# Side-chain preferences at a minibinder interface with a Eubacteriales nuclease domain

A phenylalanine on a helix near the target's C-terminus stands out in a site made largely of charged and polar residues. The target is a Phage-Barnase-EndoU-ColicinE5/D-RelE like nuclease 4 domain-containing protein from Eubacteriales, and the binder is a 63-residue minibinder that meets it with two helices. All structures here are computed, so every effect on binding is a prediction rather than a measurement.

Target sequence: MKYKIQNTRMLSPTELLTILCKSAKLYSEYADTTLLFIFREKKSDVYDYYEVRYGKNNFMHLAGIKSETLSATAFYEACEKQIIKREDCKPRRDSNTMYAKAAVMEQMLNLRNSKCYKIGAKDLVTRYNDFEMATGNECGVIGYDSRIKKKGTQIVDNTKVPIPTTLLNNPITAYCTRPQKIMFILQKYEGESTYNKLFYEIKKDLFQTEKEFFSDELKKLITM

Starting binder sequence: GLTPEQIEILKDMEDFLAFAYDILVQDIERLAKSGGSLEEYKEAVKRYIKRVELVIEYSLSKL

Predicted starting complex, target first:
């Protein structure tokens, strides 16, 4: 494993705030919803899946920012409304980390239009993070943590599902040579029992035919 | 004659069939590397046949 050293230029206040606001607009398409990532498992000829919840309160952490005046949710909302101020954006760790995340944040949060890959925790070669799962592409990686144990293809309800906790400015190939494609992303609002929205498909209309090959357990989660 | 929309549906069907074949190839390659049983190979072929059926039915239903 090779540890990547980030070397990212400082952003002007206008550049940072613009990135945050554009990222929040993209994030608004799935904020406070649960997403179901569907992929073909590497050692299986069946579809597998992983459920995650993207909360408004997770946005600030992904940006590598803390605020002395705004809650995590208020920070997101200020970005979405384009009223966020530079003084509300303190680095959570250090400025280099904050700018490194900003450099990839807009593309990484464009989940509807960005091809994405899944990697399992055992394929992640980083001793600083213990992810159950990560998603990513040539731009960066988002790691997900769960406060509950996740079993195989079993879906955990929205109070126990993994959340995005880490955004890494390293391409997915820095961690895995053969990551698996995310074929579909489905969406449901909080309180719903089944997924009823097709958020992303790798190829237009592919979901209509490929859903026939989903397991009975996966099909039970889906109403479409 | 076919409308431009109908022609596009048939062109999309070609892409779907190519995708179905690519999945079969991936399944065969995985089984070869893992030492798959004859039954696993047969199941991969059966899934391919079913994919082709579904693609054709879906595409024709849109015409």
């Amino acid at each position: 494993m090779k540890y990547k050293i980030q070397n990212t230029r400082m952003l002007s206040p206008t550049e940072l705030l613009t990135i945050l606001c554009k990222s929040a607009k993209l994030y608004s398409e799935y904020a406070d919803t649960t997403l179901l990532f569907i992929f073909r498992e590497k050692k299986s000829d069946v579809y597998d899946y992983y459920e995650v919840r993207y909360g408004k309160n997770n946005f600030m952490h992904l940006a590598g920012i803390k605020s002395e005046t705004l809650s995590a949710t208020a920070f997101y909302e200020a970005c979405e409304k384009q009223i966020i101020k530079r003084e509300d954006c303190k680095p959570r760790r250090d400025s280099n980390t904050m700018y490194a995340k900003a450099a990839v944040m807009e593309q990484m949060l464009n989940l509807r239009n960005s091809k994405c890959y899944k990697i399992g925790a055992k394929d992640l070669v980083t001793r600083y993070n213990d992810f159950e799962m990560a998603t990513g592409n040539e731009c960066g990686v988002i790691g997900y943590d769960s406060r509950i144990k996740k079993k195989g293809t079993q879906i955990v309800d929205n109070t126990k599902v993994p959340i995005p906790t880490t955004l890494l400015n390293n391409p997915i190939t820095a961690y895995c040579t053969r990551p698996q494609k995310i074929m579909f992303i489905l969406q449901k609002y909080e309180g719903e029992s089944t997924y009823n929205k097709l958020f992303y498909e790798i190829k237009k209309d592919l979901f209509q035919t490929e859903k026939e090959f989903f397991s009975d357990e996966l099909k039970k989660l889906i109403t479409m | 004659g076919l409308t431009p929309e109908q022609i596009e549906i048939l062109k999309d069907m070609e892409d779907f069939l190519a995708f179905a074949y690519d999945i079969l190839v991936q399944d065969i390659e995985r089984l070869a590397k893992s030492g798959g049983s004859l039954e696993e190979y047969k199941e991969a072929v059966k899934r391919y046949i079913k994919r082709v059926e579904l693609v054709i039915e879906y595409s024709l239903s849109k015409l």

Each trial makes one substitution in the current lead, the best design so far, and is compared with it. The starting binder is the first lead.

## The middle of helix 1

Trial 1 changes F to V at binder position 19 and comes out behind in the prediction. F19 lies against the target's M183, L206 and E210, whereas the variant cannot be placed on the target with confidence. Valine is also hydrophobic, but it is probably too short to fill the space of the ring. F19 stays.

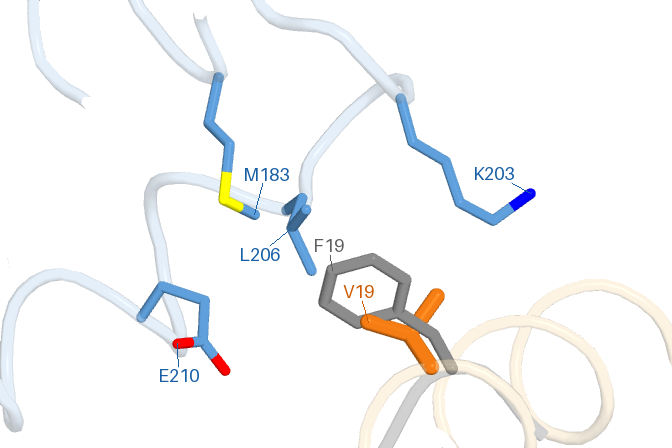
F to V at position 19, with the old side chain in gray, the new one in orange and target residues M183, K203, L206 and E210 in blue. Each close-up shows one of several predicted models, with close polar atoms joined by dashes; the description keeps to bonds found in a majority of the models.

In trial 2, I to S at position 23 is predicted to weaken binding. I23 rests against the target's R40, and the serine variant yields no reliable bound model. Arginine offers a stretch of hydrocarbon as well as a charge, which a small polar serine would plausibly cover less well. The starting binder remains the current lead.

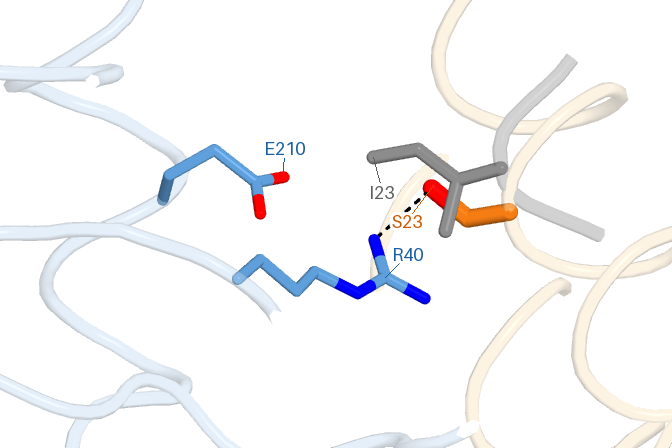
I to S at position 23, shown with target residues R40 and E210.

Trial 3, D to N at position 27, comes out ahead in the prediction. D27 forms a salt bridge with the target's R40, while N27 instead lies against the target's D45 and hydrogen-bonds to it. Nearby, the binder's Q26 gains a hydrogen bond to target R40 and contact with K42, and the binder's R30 gains a hydrogen bond to the backbone of target K43.

Asparagine is about the size of aspartate, but it is neutral and can donate hydrogen bonds. It probably removes a repulsion with D45, a reminder that a salt bridge must be judged together with the other charges around it. N27 is carried forward in the new lead.

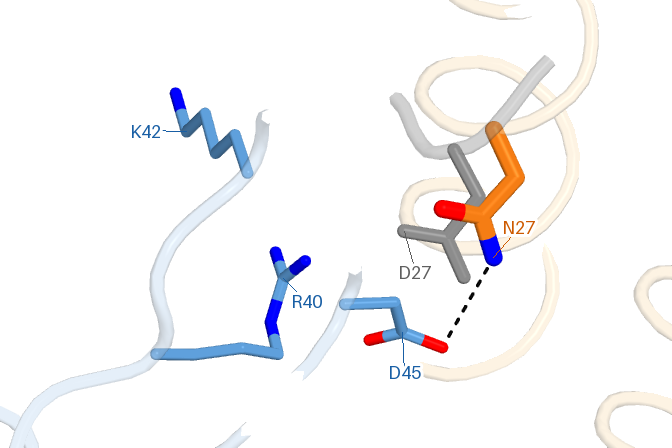
D to N at position 27, shown with target residues R40, K42 and D45.

## Around the target's F213 and its K42 to D45 segment

Trial 4 substitutes R to Y at position 47, on helix 2, and is predicted to weaken binding greatly. In the current lead, R47 forms a salt bridge with the target's D45, hydrogen-bonds to that residue's backbone and leans on F213. The variant has no dependable placement. Tyrosine might suit an aromatic neighbor, but it cannot supply a positive charge for D45, which is the likely cost.

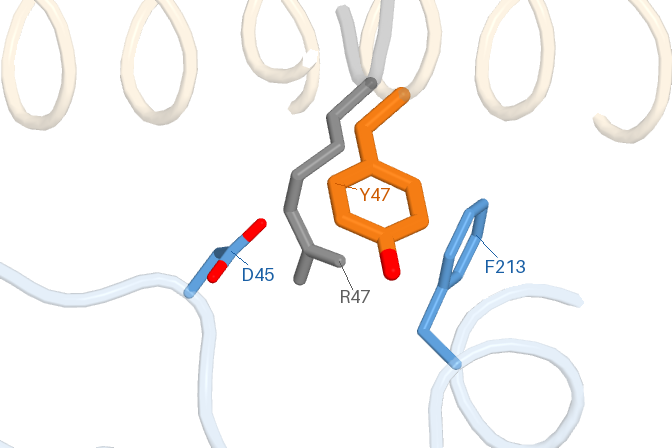
R to Y at position 47, shown with target residues D45 and F213.

With R to H at position 51, trial 5 falls far behind in the prediction. One turn along helix 2 from position 47, R51 bridges the target's acidic D45 and E210 and also contacts F213. The histidine complex is too uncertain to interpret, but a shorter, mostly neutral side chain seems unlikely to span those acids.

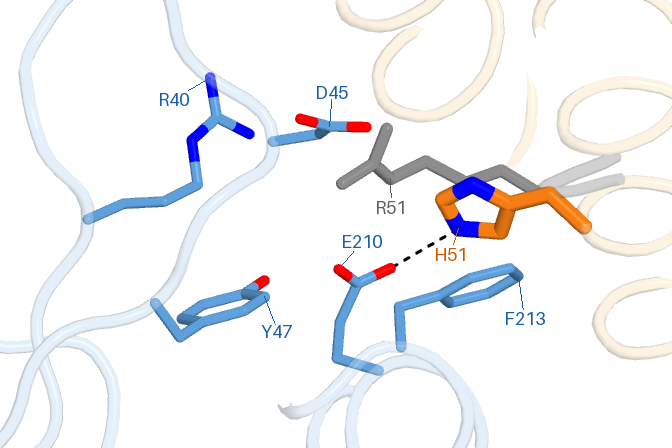
R to H at position 51, shown with target residues R40, D45, Y47, E210 and F213.

Trial 6, K to W at position 50, is predicted to weaken binding by a wide margin. Both side chains reach from helix 2 to the target's F213, and elsewhere the binder's Q26 loses touch with target K42. These contacts do not explain so large a drop. Setting one aromatic ring against another brings no automatic gain, and K50 is retained.

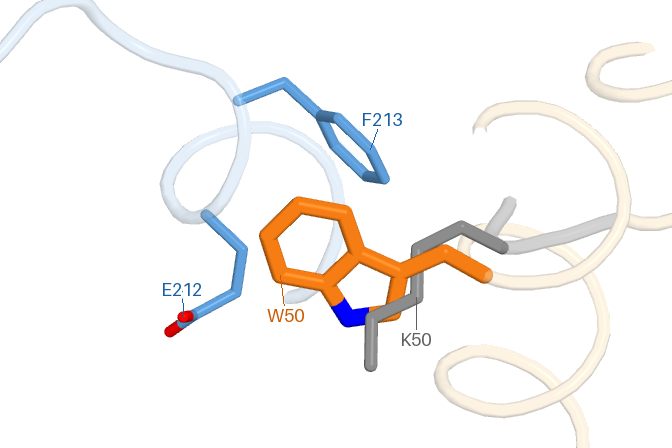
K to W at position 50, shown with target residues E212 and F213.

In trial 7, R to K at position 30 comes out behind in the prediction. From helix 1, R30 lies along the target's loop residues K43 and S44 and hydrogen-bonds to the K43 backbone. Lysine only grazes K42, K43 and S44, and the contact between binder Q26 and target K42 disappears. Since the charge is unchanged, the loop appears to favor arginine's longer reach and broad hydrogen-bonding head.

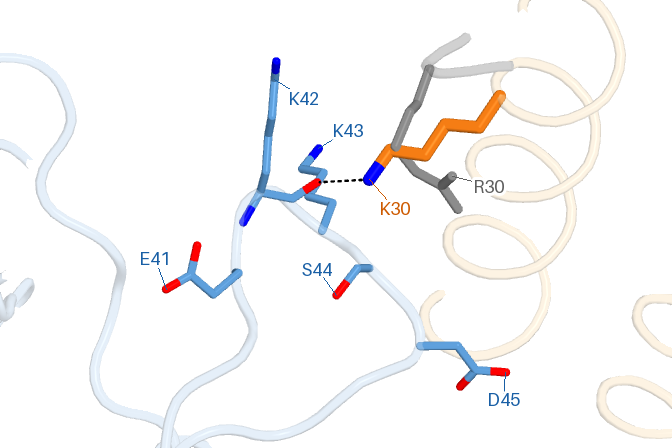
R to K at position 30, shown with target residues E41, K42, K43, S44 and D45.

## The center of the interface and the neighboring loop

Trial 8 makes the substitution R to Q at position 51, and predicted binding weakens sharply. The arginine's salt bridges to target D45 and E210 are unavailable to glutamine, and no trustworthy bound arrangement emerges. Glutamine can donate hydrogen bonds, so this result, like that for histidine, suggests that polarity cannot replace charge and length here.

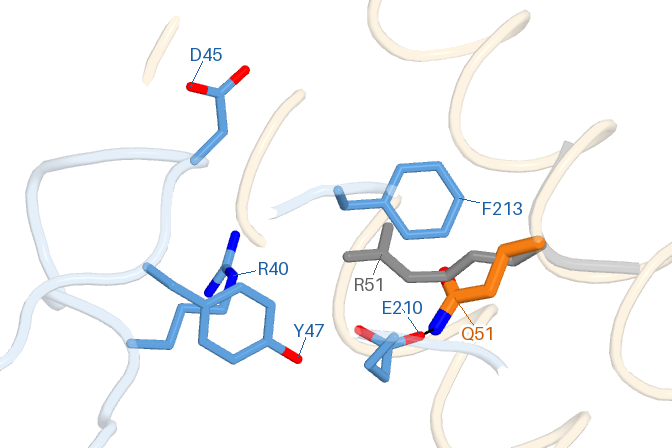
R to Q at position 51, shown with target residues R40, D45, Y47, E210 and F213.

Trial 9 repeats F to V at position 19, now in the lead carrying N27, and comes out behind in the prediction. This time the contacts can be read. Valine touches the target's K203 but gives up M183, L206 and E210, and binder Q26 loses target K42. This supports the inference that reaching the methionine and leucine takes a large side chain.

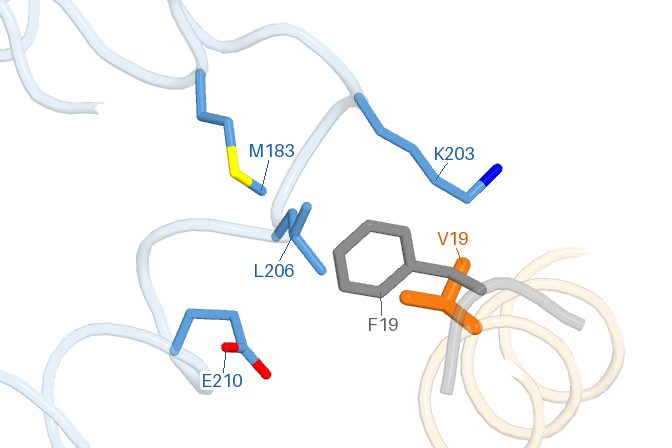
F to V at position 19, shown with target residues M183, K203, L206 and E210.

The substitution in trial 10, R to L at position 30, is predicted to weaken binding. Where arginine holds the target's K43 and S44, leucine makes no lasting contact, and binder Q26 again parts from target K42. Leucine suits a helix well, but like lysine it seems unable to reproduce arginine's hold on the loop backbone.

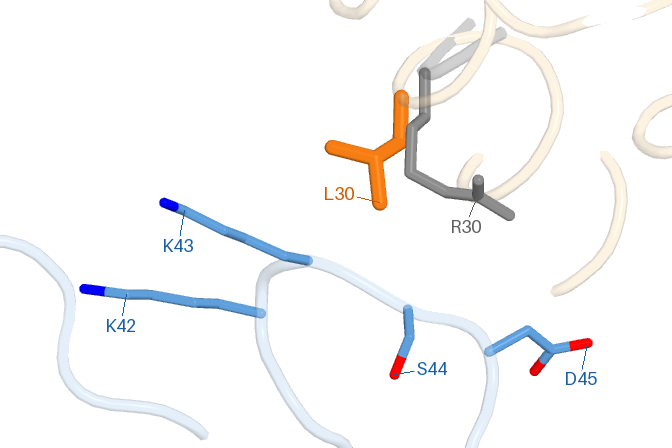
R to L at position 30, shown with target residues K42, K43, S44 and D45.

Trial 11 introduces R to P at position 51 and lands far behind in the prediction. Proline cannot pair with the target's D45 or E210, and the variant's position on the target is unresolved. Lacking a backbone amide hydrogen, proline may also distort helix 2. Histidine and glutamine fall far behind as well, however, so the loss of arginine may be explanation enough.

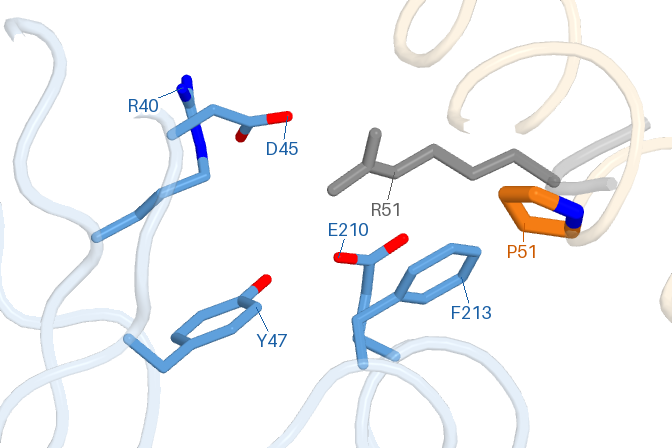
R to P at position 51, with the variant laid onto the earlier design's pose beside target residues R40, D45, Y47, E210 and F213.

For trial 12, R to D at position 47, the prediction is much weaker binding. An acid replaces the residue that pairs with target D45 and rests on F213, and no credible complex results. Repulsion from D45 may contribute, although the tyrosine result suggests that losing arginine is costly even without charge reversal. The current lead keeps its arginines.

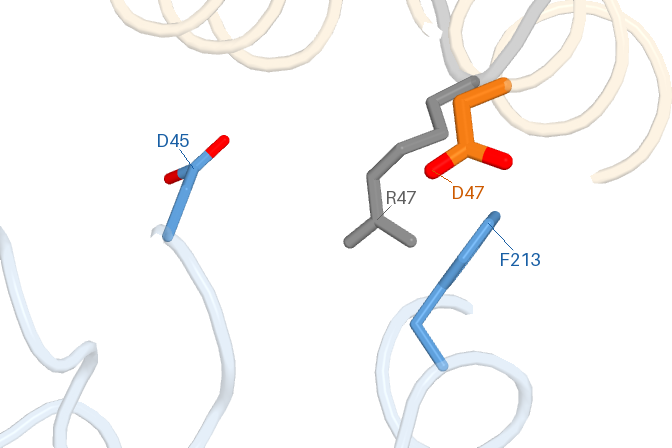
R to D at position 47, shown with target residues D45 and F213.

Trial 13 changes Q to A at position 26, on helix 1, and comes out behind in the prediction. Q26 hydrogen-bonds to the target's R40 and lies against K42, while alanine has no persistent contact with the target. The interactions that Q26 acquires in trial 3 therefore appear useful, and glutamine stays.

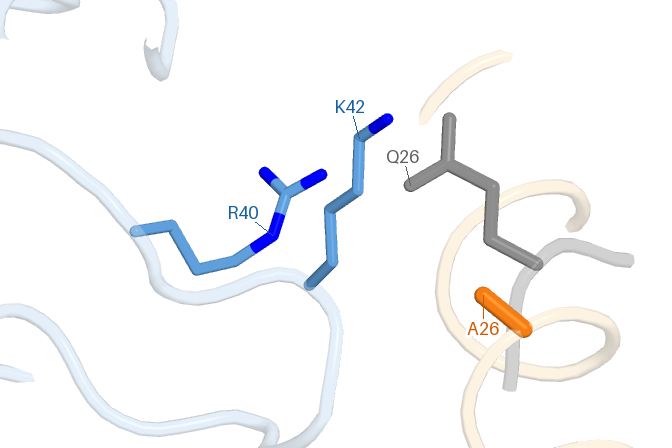
Q to A at position 26, shown with target residues R40 and K42.

## The target's K203 to D205 loop

In trial 14, K to D at position 62 is predicted to weaken binding. K62, near the end of helix 2, forms a salt bridge with the target's D205, whereas aspartate finds no stable partner. The reversal presumably removes an attraction at the edge of the interface. K62 is kept.

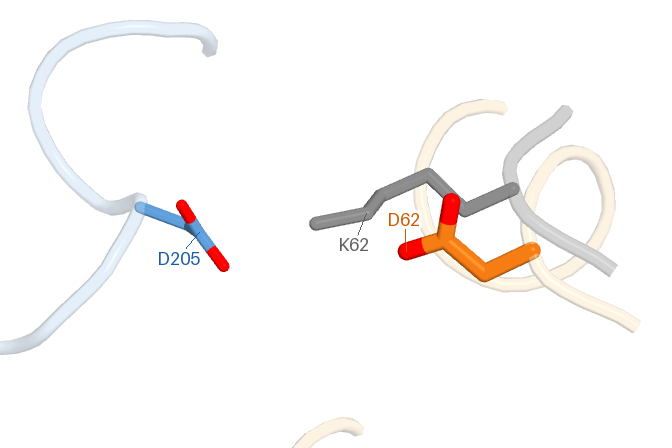
K to D at position 62, shown with target residue D205.

In trial 15, F to N at position 16 is predicted to strengthen binding greatly. F16, on helix 1, rests against the target's K203 and D205, while N16 hydrogen-bonds to the backbone of K204. The binder's D12 also gains contact with target K204, and its V55 with target T209, although D12 now sits near the like charge of D205.

A small amide probably suits this charged loop better than a bulky nonpolar ring. The new contacts on both helices suggest that it also lets the binder settle more closely. The variant becomes the current lead.

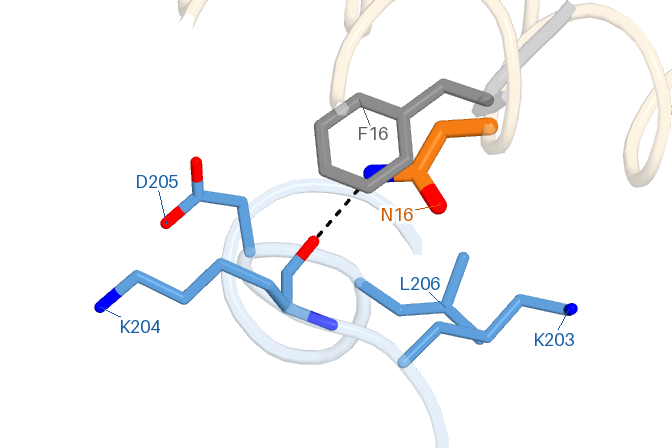
F to N at position 16, shown with target residues K203, K204, D205 and L206.

## The interface as a whole

The best design of the series combines D to N at position 27 with F to N at position 16. It comes out far ahead of the starting binder in the prediction, and its interface is modeled with confidence.

Final binder sequence: GLTPEQIEILKDMEDNLAFAYDILVQNIERLAKSGGSLEEYKEAVKRYIKRVELVIEYSLSKL

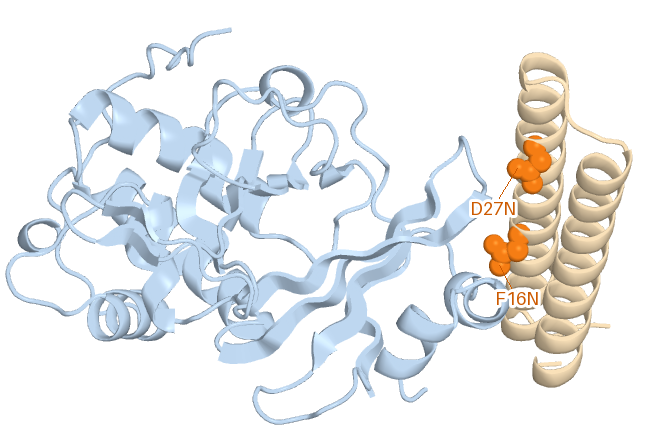
The whole final complex, with the target in pale blue, the binder in pale orange and the side chains that differ from the start as orange spheres.

On helix 2, the predictions strongly favor arginine at binder positions 47 and 51, which together engage the target's D45 and E210 while resting on F213. Lysine is much preferred to tryptophan at position 50, and it is preferred to aspartate at position 62, opposite target D205. The binder's L54, V55 and Y58 extend this face in the model, but no trial tests them.

On helix 1, the predictions favor a large hydrophobic side chain at position 19, against target M183 and L206, and isoleucine over serine at position 23, against R40. On either side they favor hydrogen bonding: asparagine at 16 for the target's K204 backbone, glutamine at 26 for R40, asparagine at 27 for D45 and arginine at 30 for the K43 backbone.

The predictions argue against replacing the interface arginines, shrinking positions 19, 23 or 26, placing an acid at 27 or 62, and putting a bulky aromatic ring at 16 or 50.